# Substitutions in a nanobody against a DUF3081 protein

The target is a DUF3081 domain-containing protein from Pseudoteredinibacter.

Target sequence: MSSPQDRRRILLAAGLIQAHGHQQDGVYHLDQVQLDKGPDGYQICLHYNGVNLNLGFHHTLNSDAANRRELEAFYDRLDRIIKNYS

Starting nanobody, numbered sequentially rather than by an antibody scheme: QVQLVESGGGLVQAGGSLRLSCAASGSDLEDWLRGWYRQAPGKQRELVAVIISPDDTAYADSVEGRSTISSDNAKNTVYLQLSSLKPEDTAVYYCNAVDPRGSRPHPGGNYWGQGTQVTVSS

Co-folded model of the target and the binder:
């Protein structure tokens, strides 16, 4: 279950990647993070360092991170984007 | 195709308030990632606020506490309420919407309005 803080990070980062990133083939790129239109069932799909982080309907959050440390590294990258582009 | 039309901009004195509207047509944008951005002359476009659902919103630090993003899905419209306006808020404000459904990849699916000018006098 995603926390409100995690959802806020994802929402802000997605907006900033869209505003400041470059688009190539329908994918936005900023600071090694990609924002993509994901498969059906997800609203925001982010990719970083081989890991996917997907926000779905009803506050669902899915990731293929191998462990908690990989997931935290992902969120740390999003926090850096939020700090650097706000 | 999807079109976004902003309205509600204008000239306002510092300390005042405005409500911006973004009316969508061509598709139902419920559950899309939608947002407000702004660009002042000579500056890069910056994020103001984003909404994906009624309970999921986020704000840039520069406007937190002074703005509210909301949606009326029955009217296919997103709003940005700005209050305690400052001259630094002077910019063209743009609405954006991103189609979340990726069952078919395409370069589109990211839509922008034409913008509405907000000018805050001191």
């Amino acid at each position: 279950m995603s926390s409100p803080q995690d959802r806020r990070r994802i929402l802000l980062a997605a907006g900033l990647i869209q505003a400041h990133g470059h688009q190539q083939d329908g994918v936005y790129h900023l600071d090694q993070v990609q924002l993509d239109k994901g498969p059906d069932g997800y609203q925001i799909c982010l990719h970083y360092n081989g890991v996917n982080l997907n926000l779905g309907f009803h506050h669902t959050l899915n990731s293929d991170a191998a462990n908690r440390r990989e997931l935290e590294a992902f969120y740390d990258r999003l926090d850096r984007i939020i700090k650097n582009y706000s | 195709q999807v079109q976004l039309v902003e309205s509600g901009g204008g000239l306002v004195q510092a300390g005042g308030s405005l409500r911006l509207s973004c009316a969508a047509s061509g598709s139902d944008l419920e559950d899309w990632l939608r947002g407000w951005y702004r660009q002042a002359p000579g500056k890069q476009r910056e994020l103001v606020a984003v909404i994906i659902s009624p309970d999921d919103t986020a704000y840039a630090d520069s406007v937190e506490g002074r703005s509210t993003i909301s949606s009326d899905n029955a009217k296919n419209t997103v709003y940005l309420q700005l209050s305690s306006l400052k001259p630094e808020d002077t910019a063209v404000y743009y609405c954006n919407a991103v189609d979340p459904r990726g069952s078919r990849p395409h370069p589109g699916g990211n839509y922008w309005g034409q913008g509405t000018q907000v000018t805050v006098s001191s």

Every structure and every effect on binding described here comes from calculation, not from experiment.

## Step 1: I52V

The first substitution shortens Ile52 in the binder's CDR2, which rests against target Leu11, Gln43 and Ile44. The variant is predicted to bind better and becomes the running best. Val52 keeps only the contact with Leu11. A smaller branched side chain may fit more comfortably, although the contacts alone do not explain the gain.

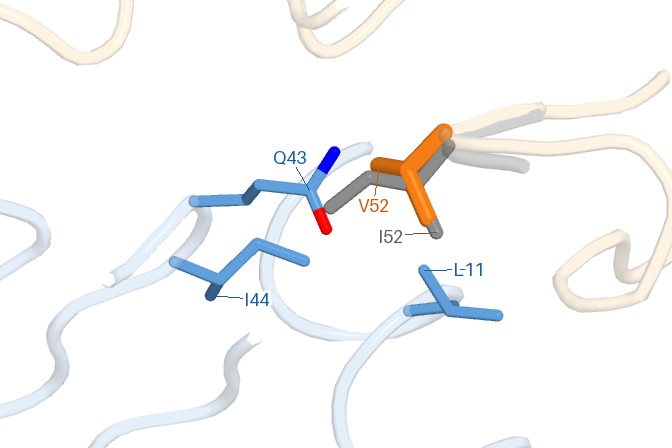
I52V beside target Leu11, Gln43 and Ile44, with the old side chain in gray, the new one in orange and target residues in blue. The close-ups each come from a single predicted structure, whose polar contacts are dashed; a bond that most other predictions lack is treated as absent in the text.

## Step 2: G108L

Leucine replaces CDR3 Gly108, which only grazes target Lys37. The calculation favors the change, and it is carried forward with I52V. Leu108 lies against target Tyr28 and Lys37, probably covering ring and aliphatic surface that glycine leaves exposed.

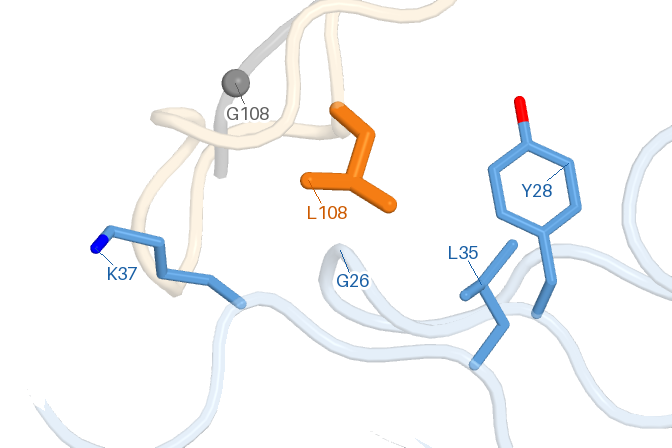
G108L with target Gly26, Tyr28, Leu35 and Lys37.

## Step 3: N96H

Asn96 in CDR3, a hydrogen-bond partner of target Gln18, becomes histidine. This design is predicted to bind far worse than the running best. His96 touches Gln18 without bonding to it, and binder Tyr37 and Asn110 also lose their hydrogen bonds to that residue. The ring seems to upset a shared polar network, a loss that a new contact between binder Arg104 and target Asp36 does not offset.

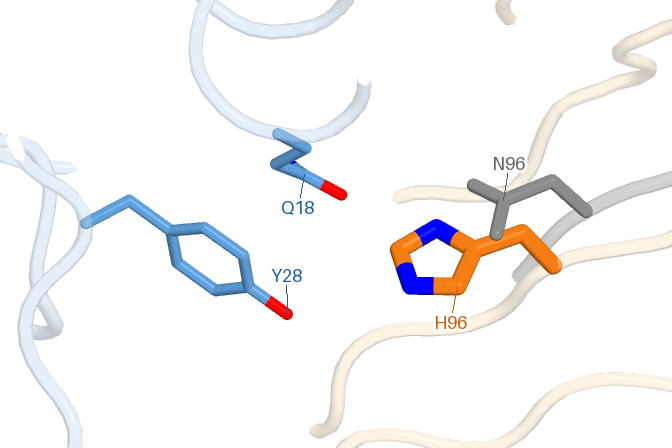
N96H with target Gln18 and Tyr28.

## Step 4: D31V

Valine takes the place of CDR1 Asp31, which touches target Phe57 and hydrogen-bonds through its backbone to target Gln43. The substitution is disfavored by the calculation. Val31 has no stable contact with the target, while binder Glu30 now bonds to target Tyr42 and binder Trp32 meets Tyr42 and Ile44. The loop appears to rearrange, with new contacts that are worth less than the old ones.

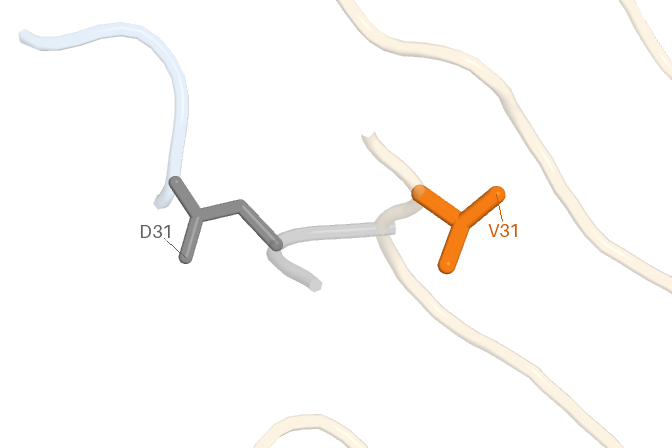
D31V, with the earlier binder superimposed on the new pose and no target residue near enough to show.

## Step 5: A58Y

Ala58 in CDR2 sits against the target's helical residues Arg8, Leu11 and Leu12, and is enlarged here to tyrosine. Predicted binding is far worse. The variant has no reliably modelled pose, so its contacts cannot be read, but a space that suits a methyl group is probably too tight for a ring.

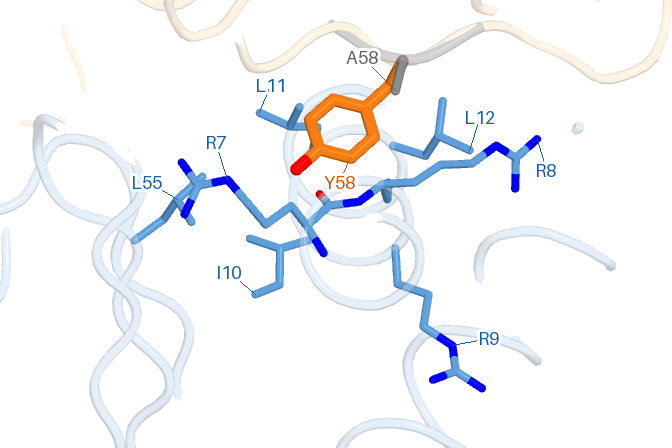
A58Y superimposed on the earlier pose, among target residues including Arg8, Leu11 and Leu12.

## Step 6: N110Y

This step puts tyrosine in place of CDR3 Asn110, which hydrogen-bonds to target Gln18 and Tyr28 and leans on the latter. The variant is predicted to bind worse. Tyr110 touches target Tyr28 and Gly26 and bonds to the Gly26 backbone, but both original hydrogen bonds are gone. Packing also shifts elsewhere, with binder Leu47 leaving target Leu12 for Gly15, for example. The extra aromatic surface apparently cannot replace the polar links.

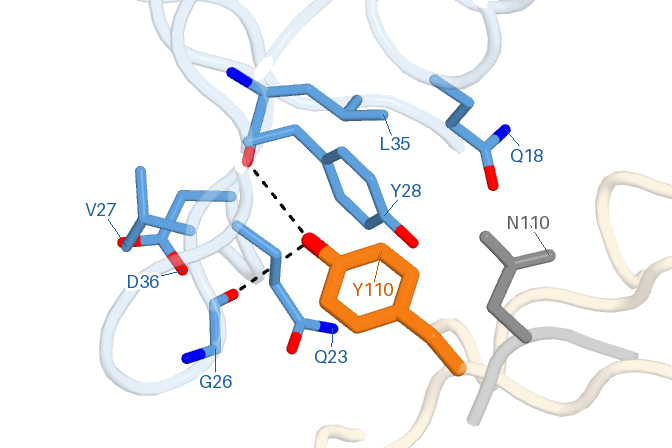
N110Y with nearby target residues, including Gln18, Gly26 and Tyr28.

## Step 7: D31I

Binder Asp31, with its backbone bond to target Gln43 and its contact with Phe57, now becomes isoleucine. The calculation strongly disfavors it. Ile31 finds no lasting partner, and the binder shifts on the target. Some contacts form, such as binder Trp32 with target Lys37, but binder Tyr37 and Asn110 lose their bonds to Gln18, and Val52 leaves target Leu11. As with valine, a branched hydrophobic residue seems unable to hold this loop in place.

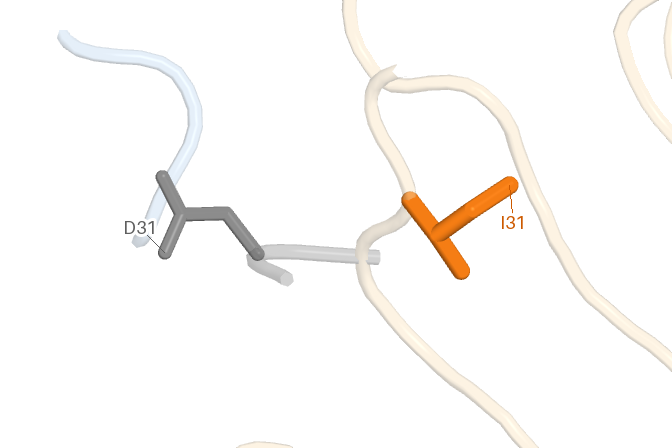
D31I, with the earlier binder laid over the new pose and no target residue within drawing range.

## Step 8: G102V

Gly102 in CDR3, which just brushes target Lys37, is changed to valine. The result is predicted to bind far worse. Val102 makes the same marginal contact, so the contacts offer no explanation. The loop may need a backbone shape that glycine adopts more easily.

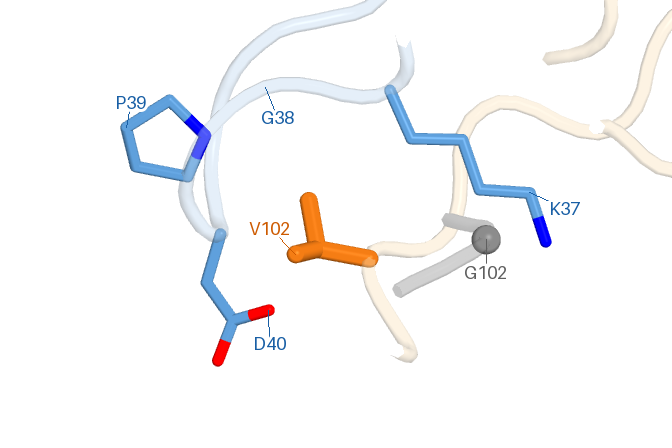
G102V near target Lys37, Gly38, Pro39 and Asp40, with the earlier binder superimposed on the new pose.

## Step 9: A58T

Threonine replaces binder Ala58 against target Arg8, Leu11 and Leu12. It is strongly disfavored by the calculation, and no dependable pose emerges. Even a modest enlargement may crowd the helix, and the hydroxyl may be poorly suited to the two leucines.

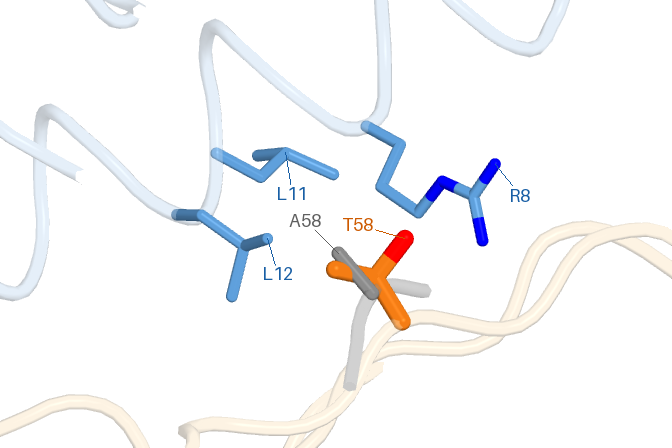
A58T with target Arg8, Leu11 and Leu12.

## Step 10: N110Q

Binder Asn110, bonded to target Gln18 and Tyr28, is lengthened to glutamine. Predicted binding is essentially unchanged, and the running best keeps asparagine. Gln110 bonds to both the side chain and the backbone of Gln18 and still touches Tyr28, though without a hydrogen bond. Binder Leu108 also reaches target Asp36. Unlike tyrosine, the longer amide seems to trade one polar link for another of similar value.

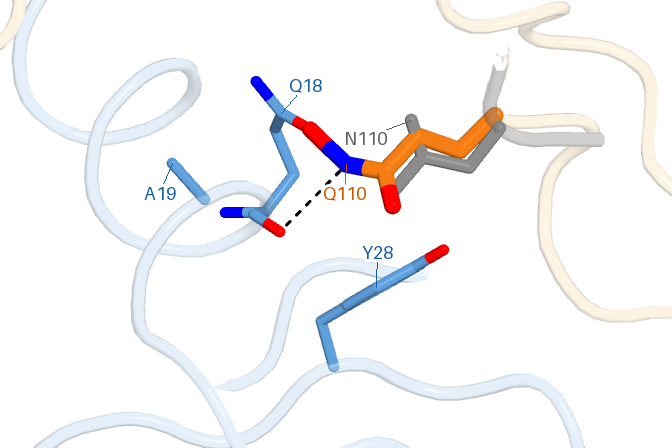
N110Q with target Gln18, Ala19 and Tyr28.

## Step 11: N96V

Valine is substituted for binder Asn96, whose amide bonds to target Gln18. The design is predicted to bind far worse. Val96 makes no consistent target contact, and binder Tyr37 and Asn110 again lose their bonds to Gln18, although Val98 gains a contact with target Tyr28. Since a small side chain does the same damage as histidine, the missing amide is a likelier cause than bulk alone.

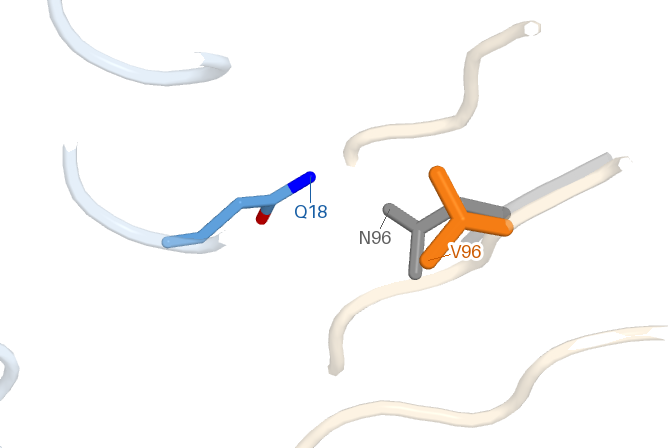
N96V with target Gln18.

## Step 12: N96Y

The same partner of target Gln18, binder Asn96, is next exchanged for tyrosine. The calculation disfavors this by a wide margin and cannot place the binder with confidence. Tyrosine can form hydrogen bonds, but its hydroxyl presumably lies too far from the backbone to stand in for the short amide.

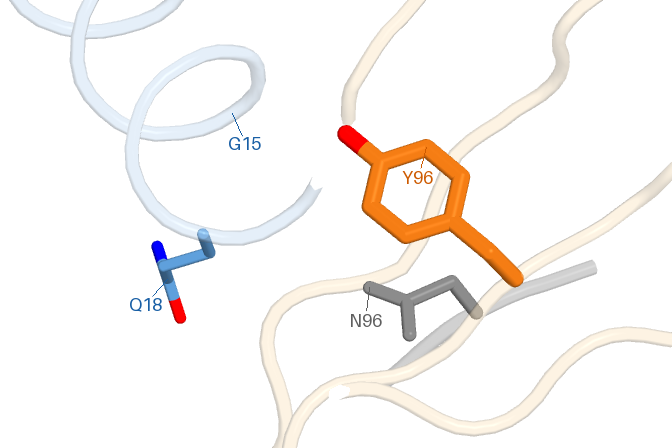
N96Y with target Gly15 and Gln18.

## Step 13: G102Y

Tyrosine replaces binder Gly102, at the edge of contact with target Lys37. Predicted binding falls sharply, and the pose is uncertain. With two quite different side chains faring poorly, the loop plausibly depends on the flexibility or small size of glycine.

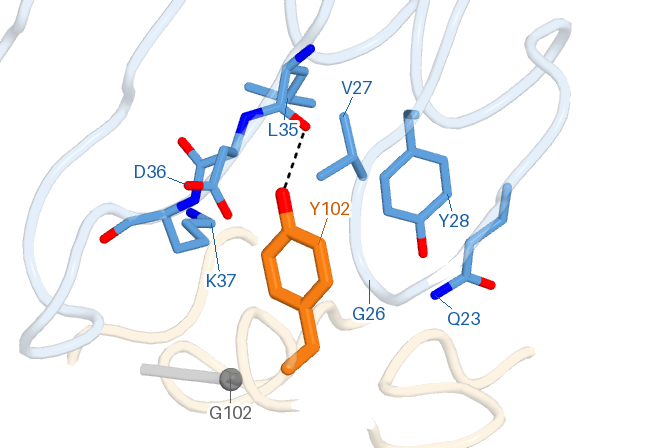
G102Y with target residues including Tyr28, Leu35, Asp36 and Lys37.

## Step 14: A58I

Binder Ala58, nestled against target Arg8, Leu11 and Leu12, becomes isoleucine. This variant is predicted to bind far worse and has no trustworthy pose. Because isoleucine is nonpolar, polarity cannot account for all three results here. Excess size is the simplest common explanation.

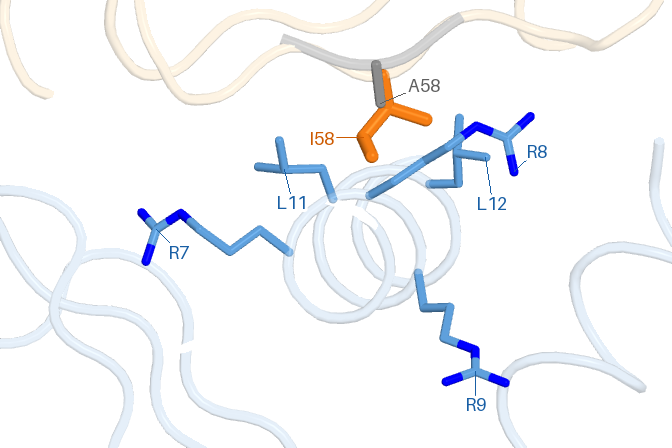
A58I laid onto the earlier pose, with target Arg7, Arg8, Arg9, Leu11 and Leu12.

## Step 15: W32V

Trp32 in CDR1, which has no persistent target contact in the running best, is reduced to valine. The substitution is favored by the calculation and joins the running best. Val32 has no stable contact either, but the interface adjusts elsewhere. Binder Gln44, Leu47 and Pro100 gain contacts with target His20, Gly15 and Tyr42, respectively, while binder Leu33, Val52 and Asp55 lose their packing against target Ala14, Leu11 and His59. The benefit is probably indirect, perhaps because removing the bulky ring lets the binder settle differently.

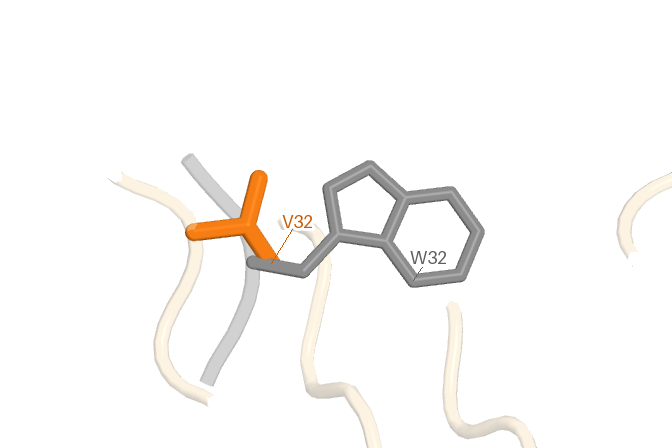
W32V, with no target residue close enough to show.

## Step 16: V98L

Val98 in CDR3, which rests on target Gln18, is extended to leucine. The calculation shows no clear preference, so valine stays. Leu98 keeps Gln18 and also reaches target Leu35 and Ile44, while binder Asp55 gains packing and a hydrogen bond with target His59. The added contacts bring no predicted gain, possibly because accommodating the longer side chain has a cost.

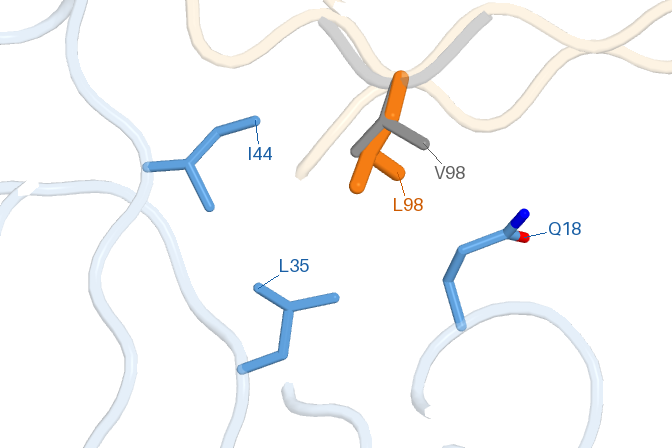
V98L with target Gln18, Leu35 and Ile44.

## The design with I52V, G108L and W32V

The best design overall carries these three substitutions. It is predicted to bind far better than the starting nanobody, and its interface is modelled with confidence.

Final sequence: QVQLVESGGGLVQAGGSLRLSCAASGSDLEDVLRGWYRQAPGKQRELVAVIVSPDDTAYADSVEGRSTISSDNAKNTVYLQLSSLKPEDTAVYYCNAVDPRGSRPHPLGNYWGQGTQVTVSS

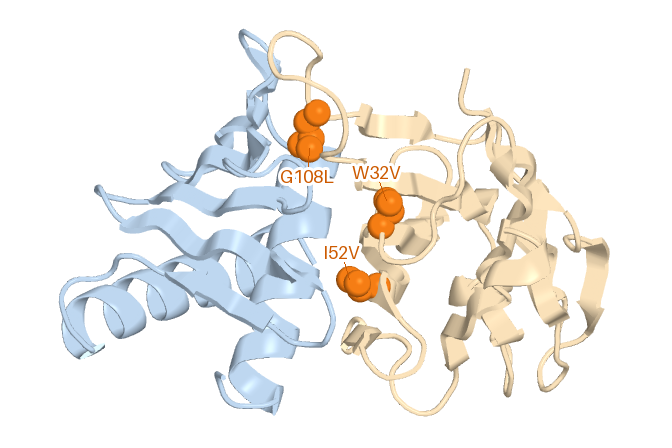
The final complex, with the target in pale blue, the binder in pale orange and the side chains from I52V, G108L and W32V as orange spheres.

The predictions favor a binder that surrounds target Gln18 with hydrogen bonds, here from Tyr37, Asn96 and Asn110. Asparagine is preferred at position 96 over every alternative tried, whereas either asparagine or glutamine serves at 110. They also favor a close fit to the helical surface at target Arg8, Leu11 and Leu12, with a small alanine at binder position 58. Binder Leu47 and Val50 add hydrophobic packing there, while Asp56 forms a salt bridge with target Arg7, and Asp61 and Glu64 with Arg8, although none of these positions is varied.

Around target Tyr28 and Lys37, the calculation prefers leucine to glycine at binder position 108, and glycine at 102, whose backbone bonds to Lys37 in the final model. It also prefers aspartate at 31, beside target Phe57, and valine over the larger starting residues at 32 and 52. The changes it argues against are enlarging Ala58 or Gly102, placing branched hydrophobic residues at 31, and giving up the amides that engage Gln18.